# Mutations in a minibinder against a Xenorhabdus toxin

A loop tyrosine, offering both an aromatic ring for packing and a backbone for hydrogen bonding, marked the binding site on the target, a Xenorhabdus toxin or possibly one domain of it. A 64-residue minibinder was varied against this site, with each design made by mutating the best design so far. All structures and outcomes were computed rather than measured, so experiments might show different effects on binding.

Target sequence: MTRLLTKLKVKVLIFILMTFSHFSHSISDKIELIDLIGLKLSQSNGVGTIEACRKWNLNTDDIYKIFKISNKYEYNPHREFDYAPCDMEGKVSLNGEIWNFYINGGGITILKKNNDTIYLGCNSKECDPFFLFPFDDTNL

Starting binder sequence: MSETITVYYDGEPREVTIYEGRTIRKIARPNHYVVHIENDYQLILKEEDGEYYVDWYFDPDNDR

Co-folded model of the target and the binder:
């Protein structure tokens, strides 16, 4: 009886600590932009939205701001954002590790390193000047 | 419940069902709209002469 209760307490405590510890850390702990590769356009059936993408630009300060103010998601939040047919691509160092970044014109950022993925979403009013499709809370 | 609309893709009409609770929304480009549809696809539509034409689509299974 006592052994079983002790094992259950320990398992629950370890699980809680592992899950909360990981999500307590901010993406913005130590960020260094390594390379801004540039704008990548998707294939399109029309020309209208691609023209808007060609005018879309982010400088280094914009990219740091996006990383700082974006929320971290445990899943791809594609239902909550609108996607644009363009990404701003590059490489960033997060705590000394190099990640590829893909900032979509609709506010989702994906960071990839080997098999690891981080999802960011810029869903505040402060995000609006950075994107073609600013966050619209009617998607909720 | 869910609304179905006709859109033209590569010159062919197709019926798509709008994701529950969503609408067709204007974007900053004239006569262009965004809509979330079933199966988590998203469409950018151009309206011409009262018809919707698919300008681009997002497929969540083909995203990075």
């Amino acid at each position: 009886m006592t052994r079983l209760l002790t094992k259950l307490k320990v398992k629950v405590l370890i699980f809680i600590l592992m899950t909360f510890s990981h999500f307590s850390h901010s993406i913005s702990d130590k960020i260094e932009l390594i390379d801004l590769i540039g704008l990548k356009l998707s294939q399109s059936n029309g020309v209208g939205t691609i023209e808007a993408c060609r005018k879309w630009n982010l400088n280094t300060d914009d990219i740091y701001k996006i990383f700082k103010i974006s929320n971290k998601y445990e899943y791809n939040p594609h239902r909550e954002f609108d996607y644009a047919p363009c990404d701003m691509e590059g490489k960033v160092s997060l705590n000394g590790e190099i990640w590829n970044f893909y900032i979509n014109g609709g506010g989702i950022t994906i960071l990839k390193k080997n098999n690891d993925t981080i999802y960011l979403g810029c869903n505040s009013k402060e995000c609006d000047p950075f994107f073609l499709f600013p966050f619209d809370d009617t998607n909720l | 419940m869910s609304e179905t609309i006709t859109v033209y893709y590569d010159g062919e009409p197709r019926e798509v069902t709008i994701y529950e609770g969503r609408t067709i929304r204007k974007i900053a480009r004239p006569n262009h709209y965004v809509v979330h549809i079933e199966n988590d696809y998203q469409l950018i539509l151009k309206e011409e002469d009262g018809e919707y034409y698919v300008d681009w689509y997002f497929d969540p299974d083909n995203d990075r």

## Aspartate 55 to asparagine and arginine 64 to tyrosine

The binder's Asp55 hydrogen-bonded to the target from Ser44 through Val47 and at Thr49, while its terminal Arg64 formed a salt bridge with target Asp87. The double mutant scored far below the start and could not be placed reliably on the target. Losing either charge may have been responsible.

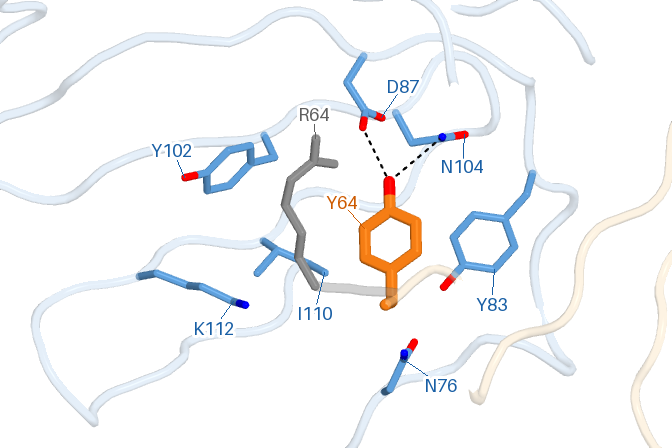
Arginine 64 to tyrosine near target Asp87, Tyr102 and Lys112, with the old side chain gray, the new one orange and target residues blue. Throughout, dashed lines are the polar contacts of just the one model drawn; the description keeps to bonds found in a majority of the models.

## Isoleucine 27 to phenylalanine

Ile27, in a binder loop, rested against target Phe133. With phenylalanine there, the modelled interface improved, and the mutation was carried forward. The ring reached target Thr49, Ala52, Leu132 and Phe133, and binder Ala28 gained a backbone hydrogen bond to Leu132. The larger side chain probably filled this mostly nonpolar patch more fully.

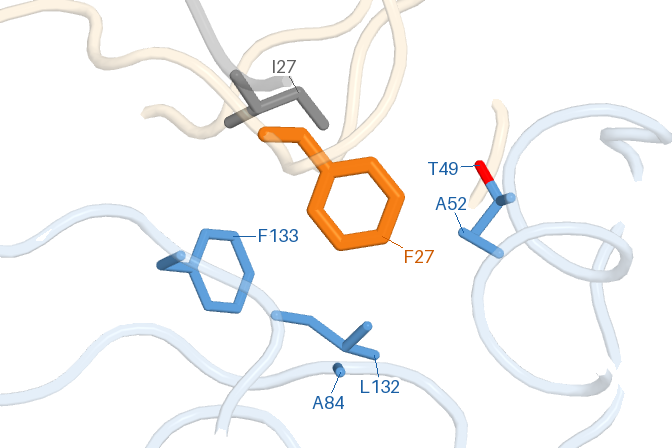
Isoleucine 27 to phenylalanine among target Thr49, Ala52, Leu132 and Phe133.

## Glutamine 42 to phenylalanine

From the binder's fourth strand, Gln42 hydrogen-bonded to the target backbone at His78, Phe81 and the loop tyrosine, Tyr83. Phenylalanine was predicted to destabilize the complex greatly, and no dependable pose emerged. An amide both donates and accepts hydrogen bonds, so the ring presumably left those backbone groups unsatisfied.

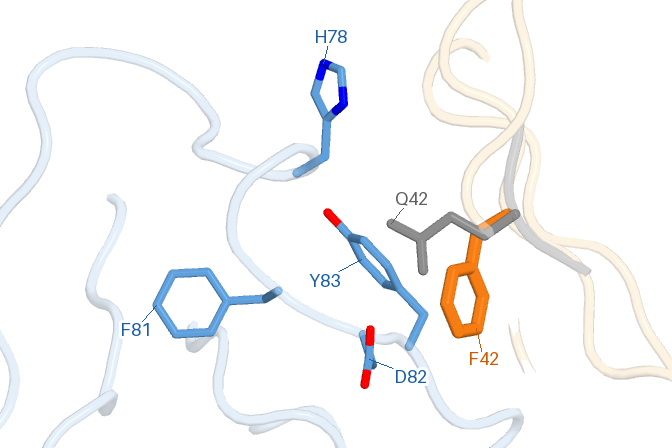
Glutamine 42 to phenylalanine beside target His78, Phe81, Asp82 and Tyr83.

## Alanine 28 to aspartate

Binder Ala28 lay against target Leu132, their backbones hydrogen-bonded. The aspartate design scored below the best design so far. Asp28 only grazed Leu132, suggesting that a carboxylate was poorly suited to this nonpolar neighbour.

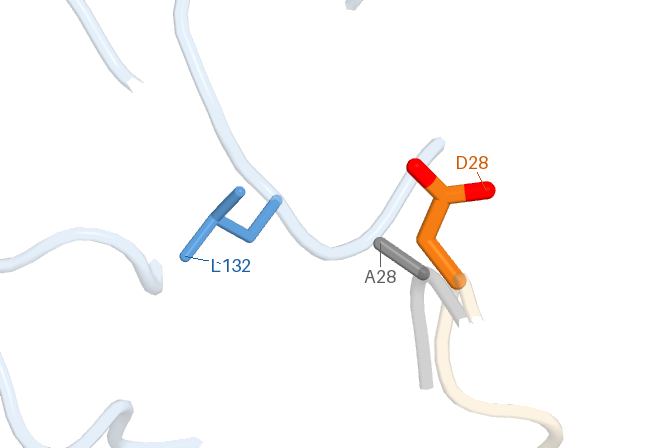
Alanine 28 to aspartate next to target Leu132.

## Phenylalanine 27 to valine and histidine 36 to isoleucine

Binder Phe27 covered the nonpolar patch, while His36, on the third strand, hydrogen-bonded to target Asp82 and the Phe81 backbone. Replacing both made the modelled interface deteriorate sharply, leaving the binder's position uncertain. Reduced packing, lost hydrogen bonds or both could have been the cause.

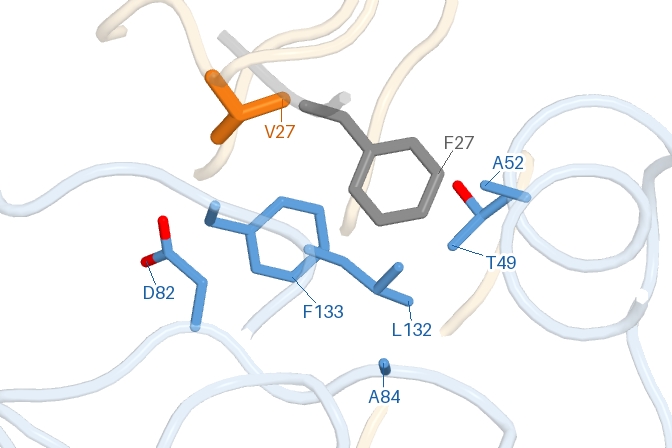
Phenylalanine 27 to valine near target Thr49, Ala52, Leu132 and Phe133.

## Tyrosine 9 to asparagine and aspartate 55 to leucine

Tyr9, on the binder's first strand, brushed target Asn45, whereas Asp55, on the fifth, hydrogen-bonded to the same loop and to target Thr49. The pair scored far below the best design so far and gave no trustworthy pose. Leucine's inability to form side-chain hydrogen bonds was a plausible cause, although neither mutation was tested alone.

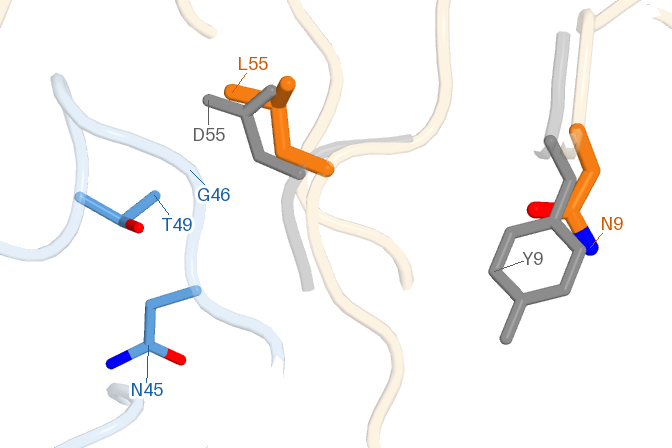
Aspartate 55 to leucine and tyrosine 9 to asparagine, with target Asn45, Gly46 and Thr49.

## Phenylalanine 27 to leucine and arginine 29 to serine

In the binder loop, Phe27 occupied the nonpolar patch, and Arg29 touched target Gly48 and paired with Glu51. Leucine and serine left the modelled interface about as good as before and were not retained. Leu27 packed only against target Phe133, and Ser29 made little contact. New contacts elsewhere, including binder Arg22 with target Asn139, may have compensated.

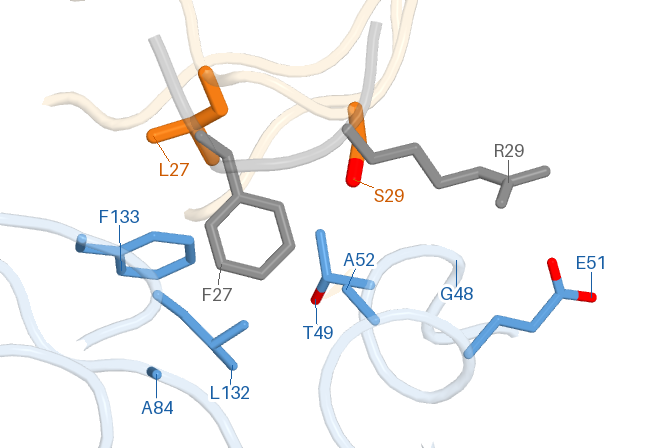
Phenylalanine 27 to leucine and arginine 29 to serine near target Gly48, Glu51 and Phe133.

## Valine 54 to threonine

Val54, on the binder's fifth strand, scarcely reached target Asn45. Threonine was predicted to destabilize the complex severely, and the binder found no reliable placement. So marginal a contact did not explain the result.

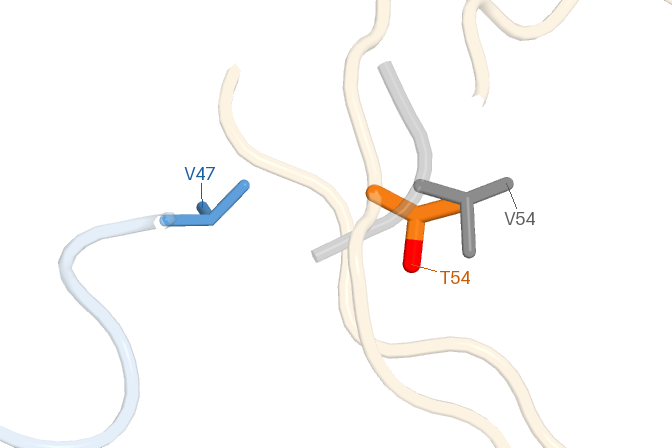
Valine 54 to threonine, with target Val47.

## Glutamine 42 to valine and phenylalanine 58 to tyrosine

Binder Gln42 bonded to the target backbone, and Phe58, on the fifth strand, leaned on target His78 and Tyr83. With both mutated, the modelled interface deteriorated greatly. Val42 made no lasting contact, and Tyr58 kept only target Tyr83. The missing amide probably contributed, though the two effects were not separated.

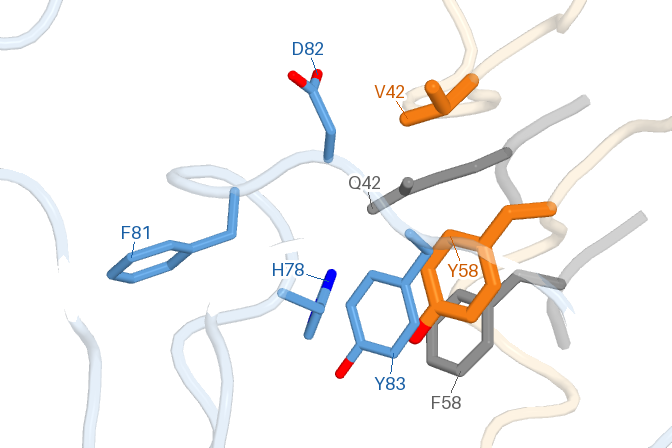
Glutamine 42 to valine and phenylalanine 58 to tyrosine beside target His78, Phe81 and Tyr83.

## Arginine 22 to alanine and arginine 29 to glutamate

Both binder loop arginines formed salt bridges, Arg22 with target Asp82 and Arg29 with target Glu51. The design scored above the best design so far, and both mutations were kept. Ala22 had no persistent contact, while Glu29 stayed against target Gly48, joined by binder His32. The contacts did not explain a gain despite lost salt bridges, and neither mutation could be credited alone.

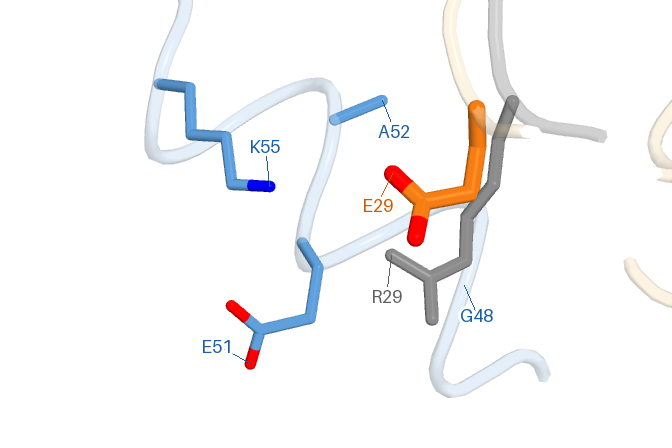
Arginine 29 to glutamate near target Gly48, Glu51, Ala52 and Lys55.

## Aspartate 63 to alanine

Asp63, in the binder's tail, had no consistent partner on the target. Alanine was predicted to stabilize the complex and was carried forward. It lightly touched target Asn76 and Tyr83, and binder Ile44 regained contact with target Phe133. Removing an unpaired charge may have let the tail lie closer to the surface.

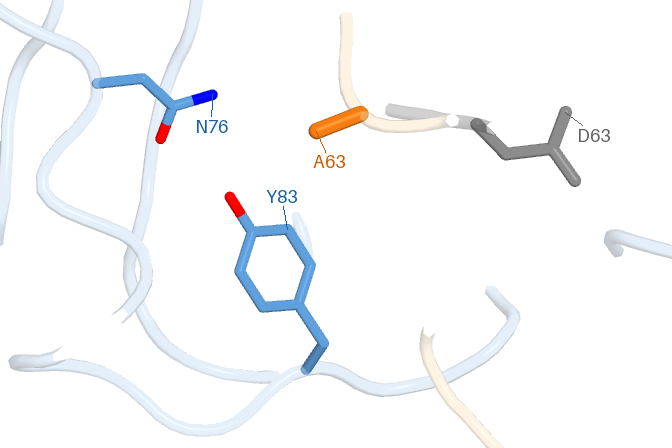
Aspartate 63 to alanine near target Asn76 and Tyr83.

## Glutamate 29 to leucine and isoleucine 44 to tyrosine

Binder Glu29 touched target Gly48, and Ile44, on the fourth strand, met target Thr49 and Phe133. This combination scored below the best design so far. Both replacements kept those contacts, and Tyr44 added a hydrogen bond to the target's Tyr83 backbone, but binder Ala28 parted from target Leu132. The tyrosine's bulk possibly displaced that binder loop, though Leu29 may also have mattered.

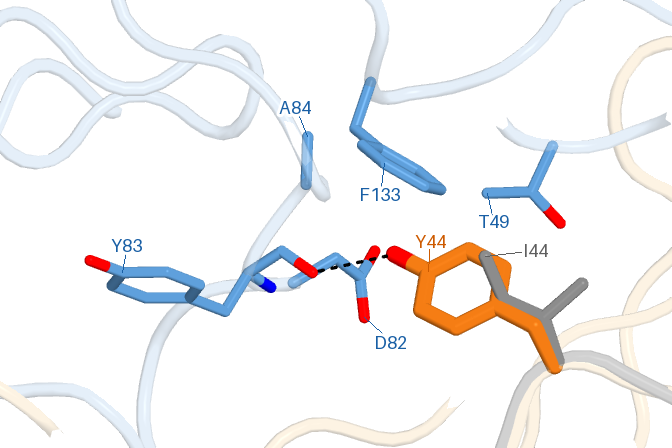
Isoleucine 44 to tyrosine near target Thr49, Tyr83 and Phe133, with the old binder laid onto the new pose.

## Phenylalanine 58 to proline

The ring of binder Phe58 lay against target His78 and Tyr83. On mutation to proline, the modelled interface deteriorated. The binder shifted, Pro58 merely skimmed target Gln43, and binder Asp40 and Gln42 lost contacts with target His78. Proline, being small and lacking a backbone amide hydrogen, probably both reduced packing and disturbed the strand.

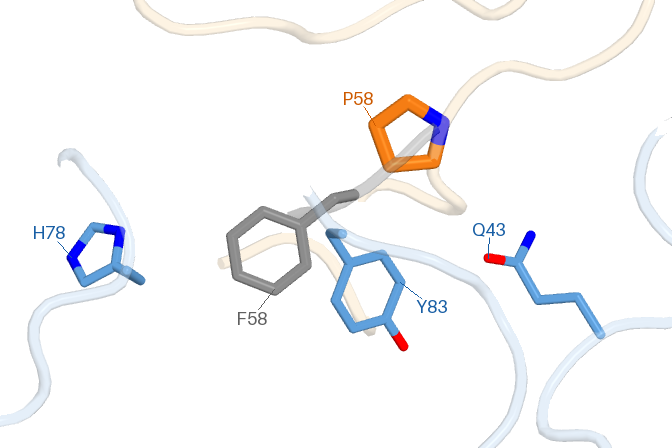
Phenylalanine 58 to proline, with target Gln43, His78 and Tyr83.

## Phenylalanine 27 to aspartate and arginine 64 to alanine

Binder Phe27 filled the nonpolar patch, while Arg64 now paired with target Asp87 and Glu89 and lay on Tyr102 and Ile110. Together, the mutations were predicted to destabilize the complex greatly. In a shifted pose, Asp27 only hydrogen-bonded to target Thr49, and Ala64 had no steady partner. Lost packing and lost charge pairing may each have contributed.

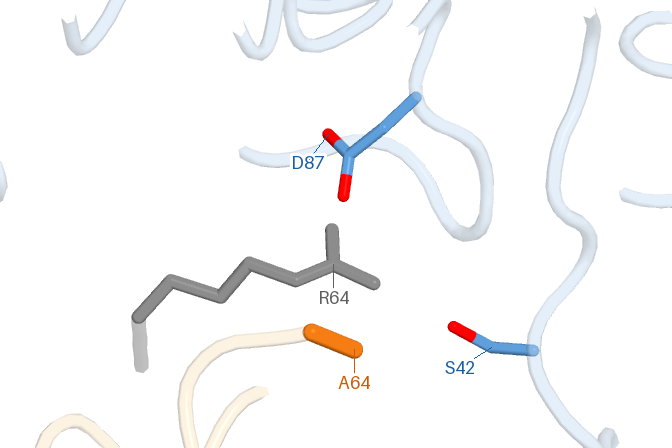
Arginine 64 to alanine near target Ser42 and Asp87, with the old binder superimposed on the new pose.

## Phenylalanine 58 to leucine

Leucine replaced the binder ring that touched target His78 and Tyr83. The design scored about level with the best design so far, which kept phenylalanine. Leu58 retained the Tyr83 contact, and binder Ala63 settled against both target residues. Aromaticity therefore appeared dispensable here.

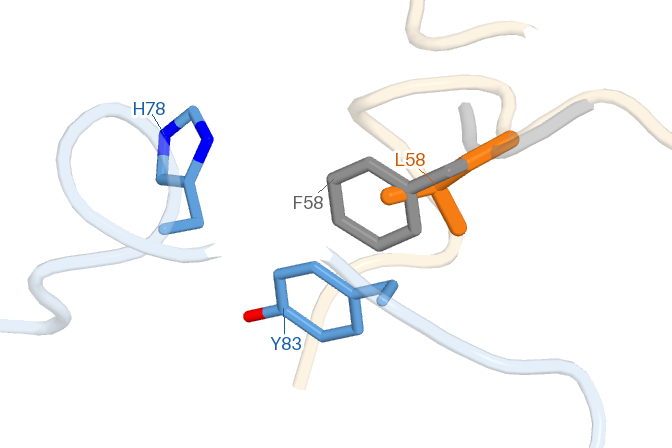
Phenylalanine 58 to leucine beside target His78 and Tyr83.

## Glutamine 42 to glutamate

While bonding to the target backbone, binder Gln42 also lay against target Asp82. Glutamate was predicted to destabilize the complex. It kept the hydrogen bond to target Tyr83 but lost those to His78 and Phe81. Despite its similar shape, the carboxylate lacked a hydrogen-bond donor and was probably repelled by Asp82.

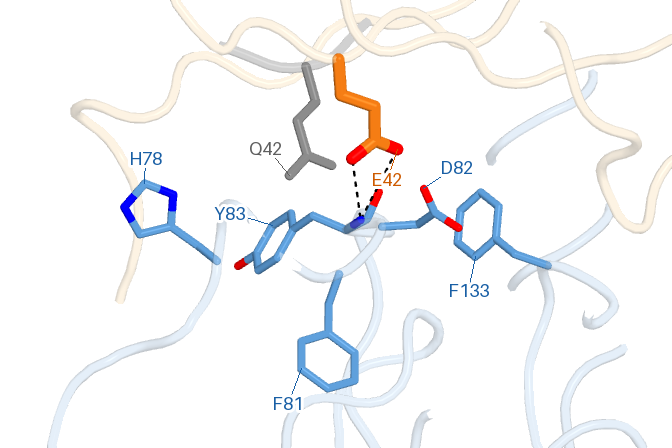
Glutamine 42 to glutamate among target His78, Phe81, Asp82 and Tyr83.

## Lysine 26 to methionine

Lys26, in a binder loop, rested on target Pro134. Methionine scored far below the best design so far. It made only glancing contact with target Phe133 and Pro134, and binder Asp55 lost its bonds to the target backbone at Gly48 and Thr49. The local contacts did not account for so large an effect.

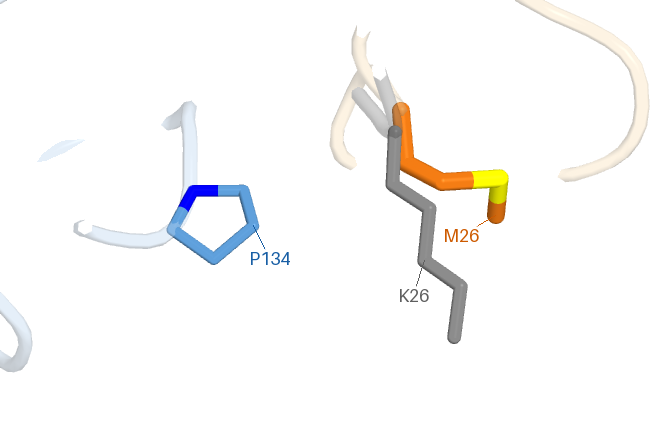
Lysine 26 to methionine next to target Pro134.

## Aspartate 55 to tyrosine and phenylalanine 58 to alanine

Binder Asp55 hydrogen-bonded to target Gly48 and Thr49 at the start of a helix, and binder Phe58 contacted target His78 and Tyr83. The modelled interface deteriorated severely. The binder moved, with Tyr55 lying along target Val47 through Ile50 and Ala58 touching only target Tyr83. Aspartate suits the exposed backbone amides at a helix start, which may explain why every design replacing it fared badly, although each carried a second mutation.

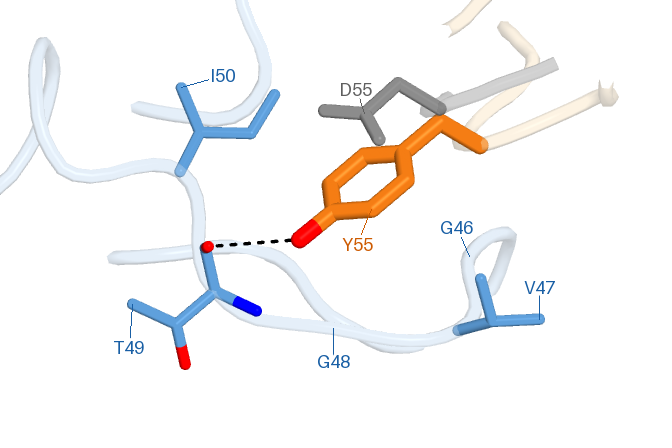
Aspartate 55 to tyrosine beside target Gly46 through Ile50.

## Tryptophan 56 to lysine

Trp56, on the binder's fifth strand, spread across target Ser44, Thr49, Tyr83, Ala84 and Pro85. Lysine was predicted to destabilize the complex substantially. It only hydrogen-bonded to the backbone of target Gln43, and binder Ile44 also lost its packing. A slender, charged chain apparently could not replace the broad indole surface.

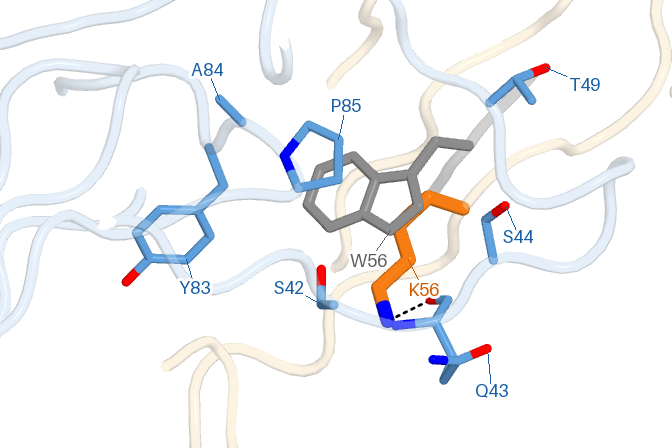
Tryptophan 56 to lysine near target Gln43, Ser44, Tyr83 and Pro85.

## The final design and the preferences of the site

The best design overall scored far above the start. It combined isoleucine 27 to phenylalanine, arginine 22 to alanine, arginine 29 to glutamate and aspartate 63 to alanine.

Final binder sequence: MSETITVYYDGEPREVTIYEGATIRKFAEPNHYVVHIENDYQLILKEEDGEYYVDWYFDPDNAR

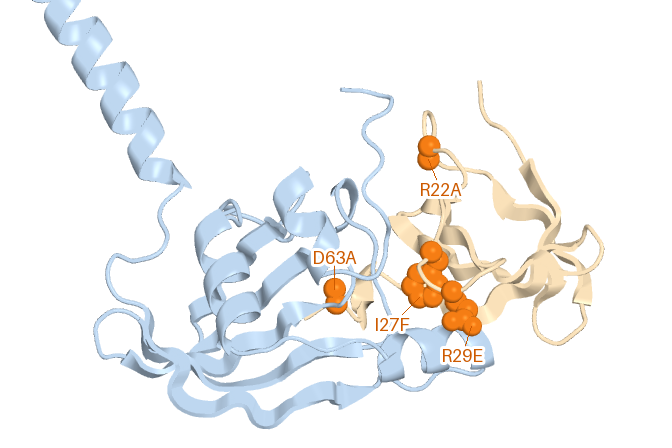
The final complex, with the target pale blue, the binder pale orange and side chains that differ from the start as orange spheres.

The predictions favored a binder with a neutral amide at position 42 to meet the target backbone around Tyr83, a broad aromatic at 56 and a sizeable hydrophobic residue, phenylalanine or leucine, at 58. For the target patch around Leu132 and Phe133, they preferred phenylalanine to isoleucine at binder position 27, with alanine at 28. Paired mutations suggested, less firmly, keeping binder Asp55 at the target's helix start, Arg64 by its acidic strand residues, and His36 and Ile44 in the binder's sheet.

The predictions also favored alanine over aspartate at binder position 63 and did not require the salt bridges from 22 and 29. They disfavored acidic side chains at 28 and 42, a nonpolar one at 42, lysine at 56 and proline at 58. Even the modest changes tried at binder Lys26 and Val54 were predicted to be costly, so sparse contact with the target did not mark a position as safe to mutate.